User: What is the target, and where does the binder sit on it?

Expert: It is a transposase IS200-like domain-containing protein from Cytophagales. The modelled site spans strands, helices and loops, mixing hydrophobic side chains with charged ones, notably arginines.

User: Here is the target sequence: MSRYEKYSQNPRRLQGFDYRSEGLYFITICTKDRLPYFGKVESGEMILSVEGQVVQDCWTRISDHFPKVFLGEFVVMPNHMHGLIGIERSEPSLHHVDACIDATEAAADKNRLMAHRSPKAGSVSRIIGSFKSASTNKIRALGTTDFNWQPRFHDRITRNQQELEKIENYIITNPIKWTDDRFHI

And the starting binder, a nanobody: QVQLQESGGGLVQAGGSLRLSCAASGGTISTDALAWFRQAPGKAREFAAGISSDGSITDYEDSVKGRFTISRDNAKNTMYLQMNSLKPEDTAVYYCAADPYNGGSMFGISELFDYWGKGTQVTVSS

Backbone model:
Amino acid sequence: MSRYEKYSQNPRRLQGFDYRSEGLYFITICTKDRLPYFGKVESGEMILSVEGQVVQDCWTRISDHFPKVFLGEFVVMPNHMHGLIGIERSEPSLHHVDACIDATEAAADKNRLMAHRSPKAGSVSRIIGSFKSASTNKIRALGTTDFNWQPRFHDRITRNQQELEKIENYIITNPIKWTDDRFHI
Amino acid sequence: QVQLQESGGGLVQAGGSLRLSCAASGGTISTDALAWFRQAPGKAREFAAGISSDGSITDYEDSVKGRFTISRDNAKNTMYLQMNSLKPEDTAVYYCAADPYNGGSMFGISELFDYWGKGTQVTVSS
């Protein structure tokens, strides 16, 4: 609840969607072995552990470390998290030079597969790597020395406003639907 | 546009086996992550099994692990679910689904799958 209030006050929060001018990514990151380090769900509400609070704090500070990043909806669950991040573009993509890739069409399909295997190098991998490293270091400093994330993350570029709304609803309702969630232990 | 069609469902006694098939037409699924979801009466659709595009990574819901085996034949544009030691709790409509955007090993978020079959009924009598 309070993290949603914090995000609604963020001046870089998503206010409308034109994904062709902004890179908007749905991120999923899981703990190693799906161990529930971040707390528990009770009566449809997520109750964060101390480790879960570290994860939330590190996530909300991403925009402090990456000035062109802004944060959308996110949720920390017992053994994973989901988040939306947008990357502000200061200039249009050069289609001719960069083979600019359209995320709303069949090209987005091919591009997403290549991003997993190619140097999706740029901003998203660096941002998530920094977040994983910072949260791991802080959680281990609490004494949870066996903590680790899974070695990778899932990212999915949002193709249109309707897809964005589906993803936002999935994120917001994740605690209420926890017992039916794919990651539920 | 890709179209998915399940087959192989039916009525079976507890302890029995079924093999489901999911054939794709109108496009290839050889680069997609694939999954089986199931929906029991009155329940939410839930993940059962998933497989990466090259088949090297599989994952299963805990309740089916060791009894169900997912596989794919990219040359035939087809996915399979071998279901052994069936229990009445396995009674559900089984859906195959394809996610062209999934470059990793995570298969259980139904909202992210673009292509779905119409489902095939599996009924396990006690």

How should I read the results?

Expert: Structures are computed, not measured, and so is every verdict on whether a swap helps binding, harms it or leaves it alone. Each variant is compared with the parent, the best design so far. Swaps are always in the binder, and numbering runs sequentially along each chain, without an antibody scheme.

User: What does L112Y in CDR3 do?

Expert: It ranks worse. L112 rests against target F26, R156 and I167, and its backbone hydrogen-bonds to R156. The variant cannot be placed reliably, so its contacts are unknown, but tyrosine may be too long and polar for this spot.

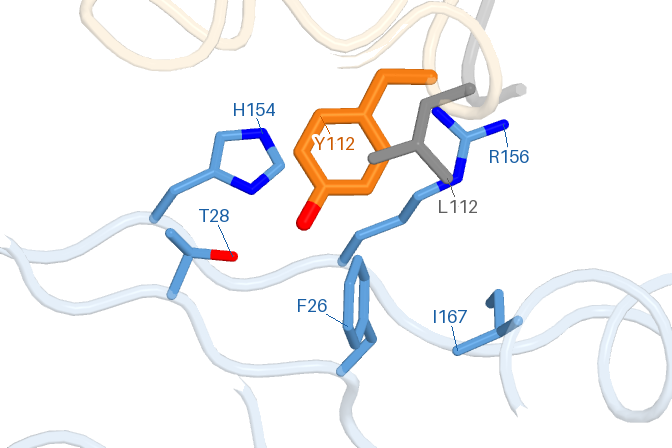
L112Y laid onto the parent's pose near target F26, R156 and I167, with the old side chain gray, the new one orange and target residues blue. In every panel, a dashed line is a polar contact in that particular model; the text goes by what most predictions agree on, which may be fewer bonds.

User: And M106L, in the same loop?

Expert: The modelled interface improves, making this the new parent. Leucine lies against target T28 and H154, just as methionine does. The partners are unchanged, so the gain may come from a less flexible, branched side chain fitting the strand surface more snugly.

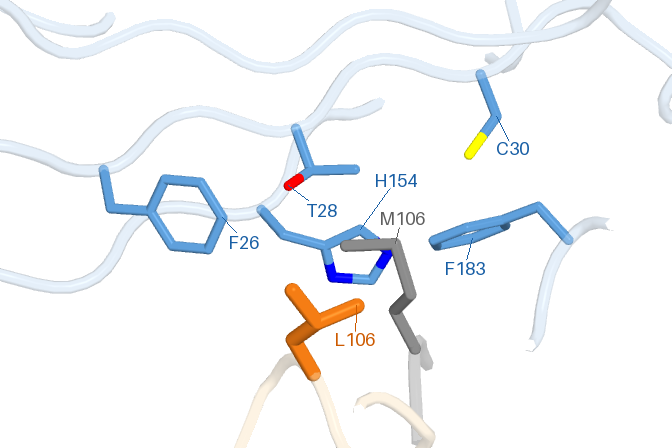
M106L among target F26, T28, H154 and F183.

User: What about A33S in CDR1?

Expert: It ranks about level with the parent and is not kept. Neither alanine nor serine touches the target consistently, so the added hydroxyl seems to have little to offer.

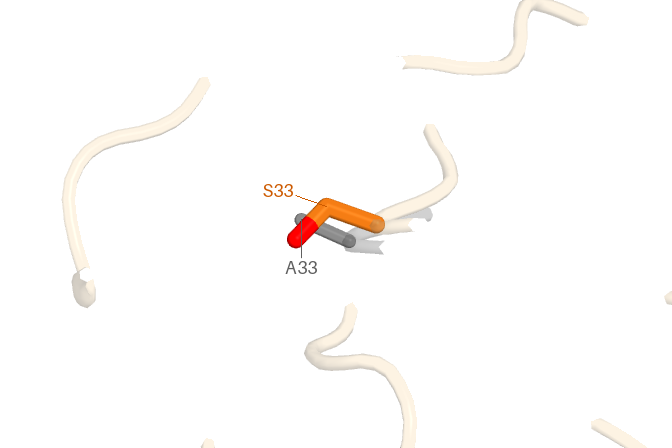
A33S, with no target residue near enough to draw.

User: Back in CDR3, how does S105T fare?

Expert: It comes out ahead in the prediction and joins M106L in the parent. S105 hydrogen-bonds to target H154 through its backbone, and T105 also hydrogen-bonds to that residue. Elsewhere, binder L112 gains contact with target K166. Threonine keeps a hydroxyl while adding a methyl branch, which may steady the loop.

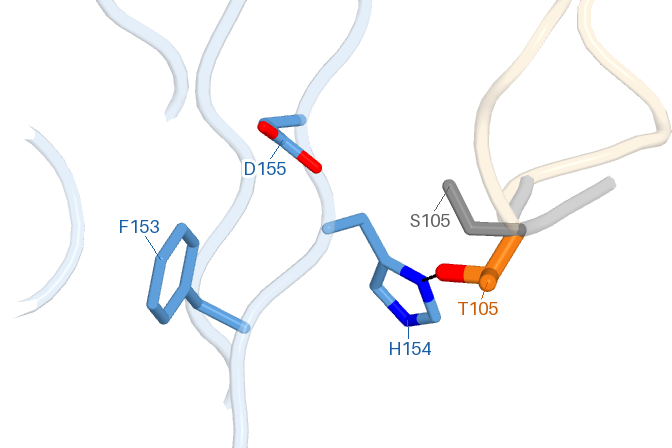
S105T beside target F153, H154 and D155.

User: What happens with P100V?

Expert: It is predicted to weaken binding. Neither side chain has a lasting contact with the target, yet the binder shifts position. Proline's ring restricts the backbone, so it may help shape CDR3 for its neighbors.

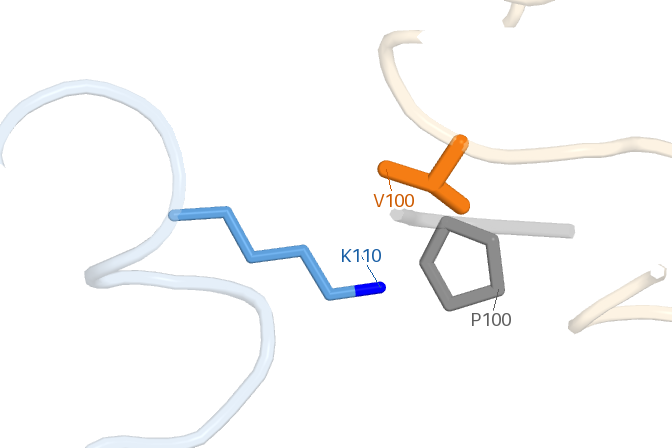
P100V with target K110.

User: How does L106F compare?

Expert: It falls far behind in the prediction. In the parent, L106 nestles against target T28, H154 and F183, whereas the variant has no dependable docking arrangement. Methionine and leucine both fit here, suggesting that a rigid aromatic ring is too bulky or the wrong shape.

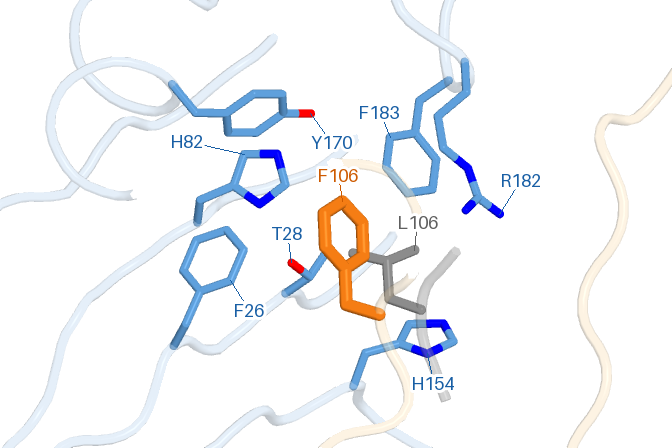
L106F surrounded by target F26, T28, H154, Y170 and F183.

User: And I109T, further along CDR3?

Expert: The modelled interface deteriorates sharply. I109 lies against the rings of target F26 and Y170, and with threonine the binder's placement becomes uncertain. A smaller side chain carrying a hydroxyl is probably a poor cover for this aromatic patch.

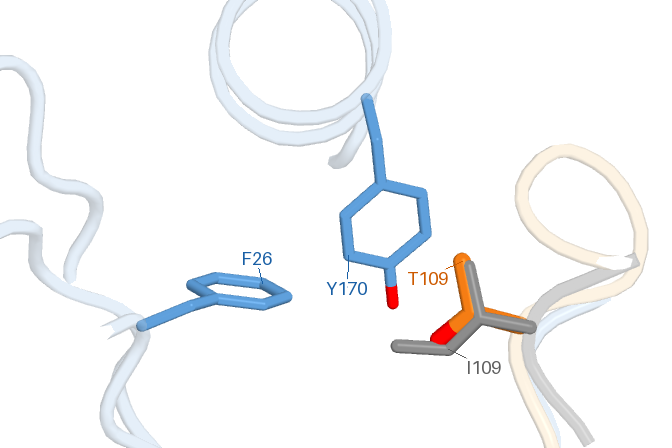
I109T next to target F26 and Y170.

User: What does D59T do in CDR2?

Expert: It ranks far worse. D59 forms a salt bridge with target R182, which neutral threonine cannot reproduce. No trustworthy complex emerges, consistent with this charge pair anchoring the binder outside CDR3.

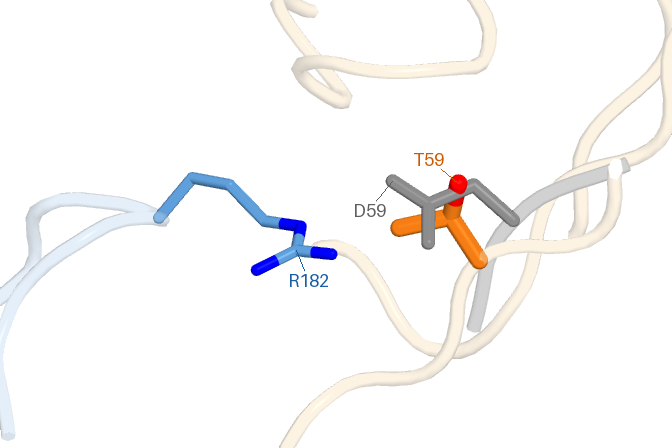
D59T beside target R182.

User: What about D99E in CDR3?

Expert: It is predicted to weaken binding greatly. D99 makes a salt bridge with target R156, while also lying near the like-charged target E163. The variant's position is unresolved. Glutamate keeps the charge but reaches one carbon further, so it might misalign with R156 or approach E163 too closely.

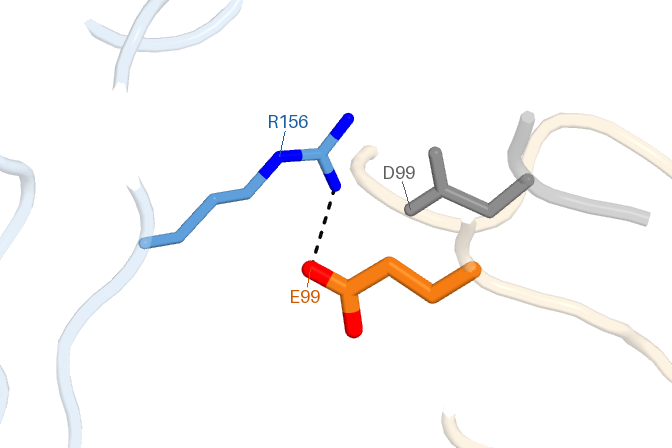
D99E beside target R156.

User: And D114K, toward the end of that loop?

Expert: This variant comes out far behind in the prediction. D114 pairs with target K166 in a salt bridge, and the variant yields no convincing complex. Reversing the charge presumably replaces attraction with repulsion.

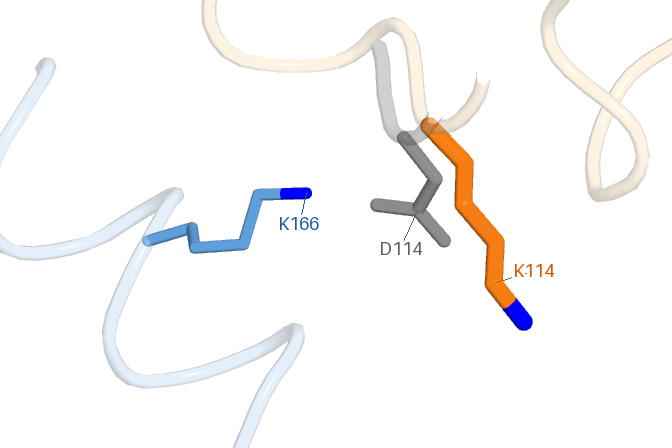
D114K beside target K166.

User: How does N102R in CDR3 turn out?

Expert: It is predicted to strengthen binding, so the parent becomes M106L+S105T+N102R. N102 leans on target R156, but R102 has no persistent target partner. The binder repositions: its Y101 leaves target E163, settles against target R156 and I157, and hydrogen-bonds to the I157 backbone. Binder L112 and D114 both let go of target K166. The benefit therefore looks indirect, arising from the rearrangement.

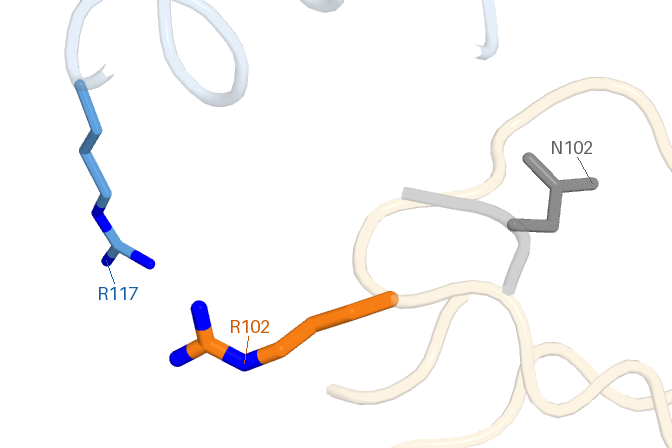
N102R with target R117, the old binder laid onto the new pose.

User: What does D99W do to this parent?

Expert: It ranks much worse. Tryptophan lies against target R156 but cannot form aspartate's salt bridge, and the binder moves. Binder Y101 loses its hydrogen bond to target I157, and binder L106 leaves target T28. Binder D114 trades target R159 for K166, while binder L112 gains target F26 and K166. Those additions apparently cannot offset the losses.

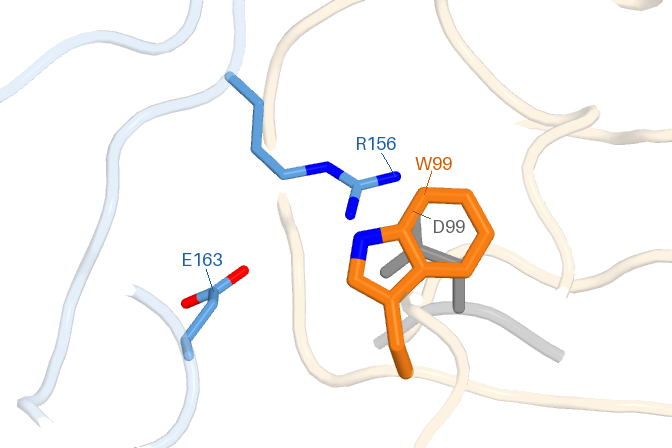
D99W near target R156 and E163.

User: And Y101F in CDR3?

Expert: The modelled interface deteriorates badly. Y101 touches target R156, I157 and R159 and hydrogen-bonds to the I157 backbone. Phenylalanine still meets R156 and I157, but loses the hydrogen bond and the R159 contact, though binder D114 gains a salt bridge with target K166. Only a hydroxyl is removed, which suggests that it fastens the ring to the target strand.

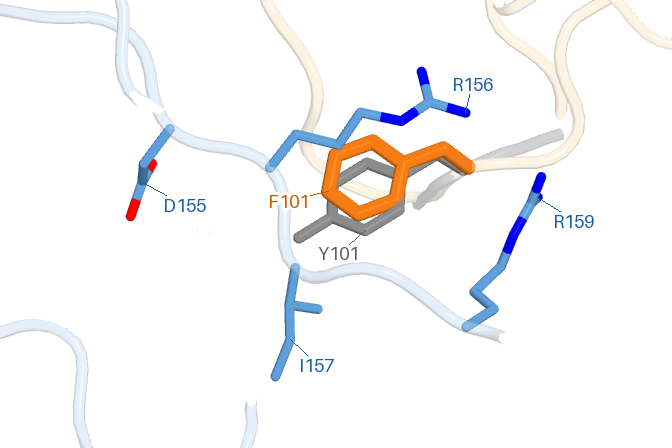
Y101F alongside target D155, R156, I157 and R159.

User: What happens with R102W?

Expert: It lands far behind in the prediction. R102 has no regular target contact to lose, yet the variant cannot be docked with any certainty. The contacts do not explain this, though a large hydrophobic ring might disturb a loop that accommodates polar asparagine and arginine.

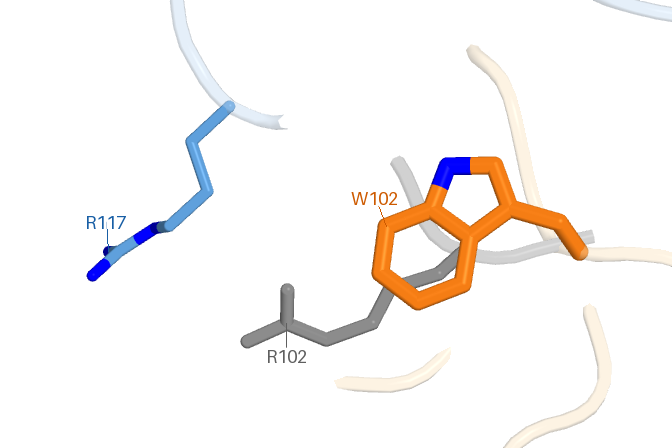
R102W with target R117.

User: How about G108T, also in CDR3?

Expert: A large loss of binding is predicted. G108 only grazes target R182, while threonine presses against it. Binder L106 also gains target F26, and binder D114 switches from target R159 to K166. Extra contact is not necessarily a better fit: the loop may need glycine's small size or backbone freedom.

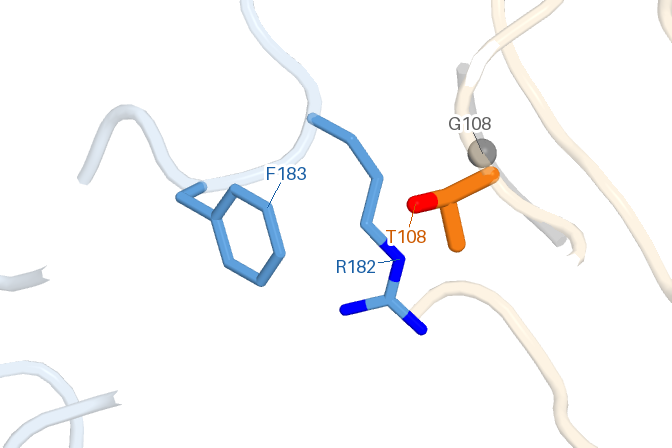
G108T near target R182 and F183.

User: What does D99Y give?

Expert: It ranks far below the parent. Tyrosine rests on target R156 in place of the salt bridge, and the binder shifts. Binder L112 gains target F26 and a backbone hydrogen bond to R156, but binder Y101 loses its hold on target R156 and I157, hydrogen bond included. Together with glutamate and tryptophan, this suggests that both aspartate's charge and its short reach matter.

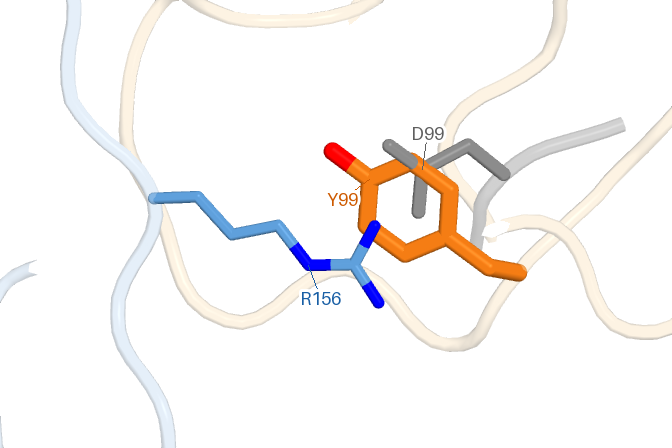
D99Y beside target R156.

User: And G103L in CDR3?

Expert: It comes out far behind in the prediction. G103 makes no sustained target contact, and the variant has no credible placement. Leucine may crowd the nearby target surface or prevent a bend that glycine permits, but the contacts cannot settle this.

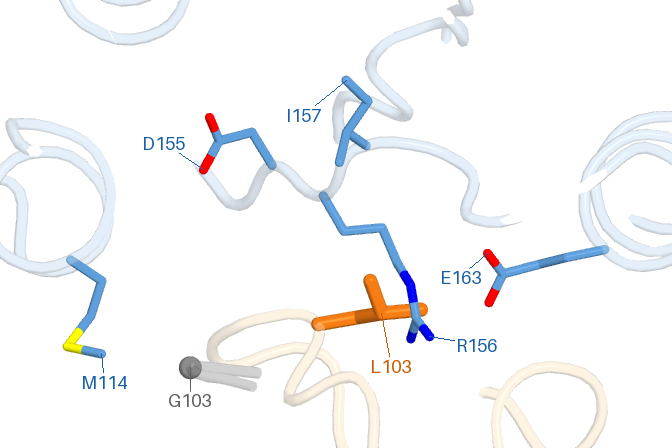
G103L laid onto the parent's pose near target D155, R156, I157 and E163.

User: Which design is best overall?

Expert: M106L+S105T+N102R, which ranks far better than the start and has a confidently predicted interface. Its sequence is: QVQLQESGGGLVQAGGSLRLSCAASGGTISTDALAWFRQAPGKAREFAAGISSDGSITDYEDSVKGRFTISRDNAKNTMYLQMNSLKPEDTAVYYCAADPYRGGTLFGISELFDYWGKGTQVTVSS

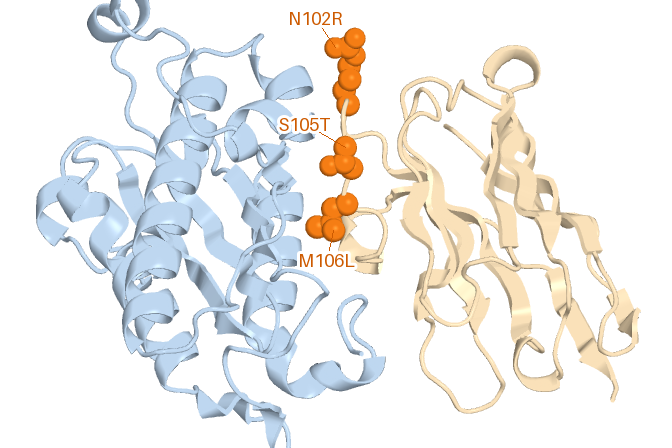
The whole final complex, with the target pale blue, the binder pale orange and the side chains changed from the start as orange spheres.

User: What does this target want from a binder?

Expert: The predictions favor aliphatic side chains in CDR3: L106 on target T28, H154 and F183, I109 on target F26 and Y170, and L112 on target R156 and I167. They also favor binder T105 hydrogen-bonding to target H154, and binder Y101, with its hydroxyl, hydrogen-bonding to the target I157 backbone.

Aspartates meet the target's positive charges: binder D59 pairs with R182, D99 with R156, and D114 with R159 or K166, depending on the pose. The framework adds contacts that no swap tests, including binder F47 on target R182 and binder D62 paired with target R34. Within CDR3, the predictions prefer arginine at 102, proline at 100 and glycine at 103 and 108, probably for their effect on loop shape.

They disfavor the aromatic swaps tried at binder positions 99, 102, 106 and 112, a small polar residue at 109, losing the hydroxyl at 101, and bulk in place of those glycines. They also warn against removing the charge at 59, lengthening the acid at 99 or reversing the charge at 114.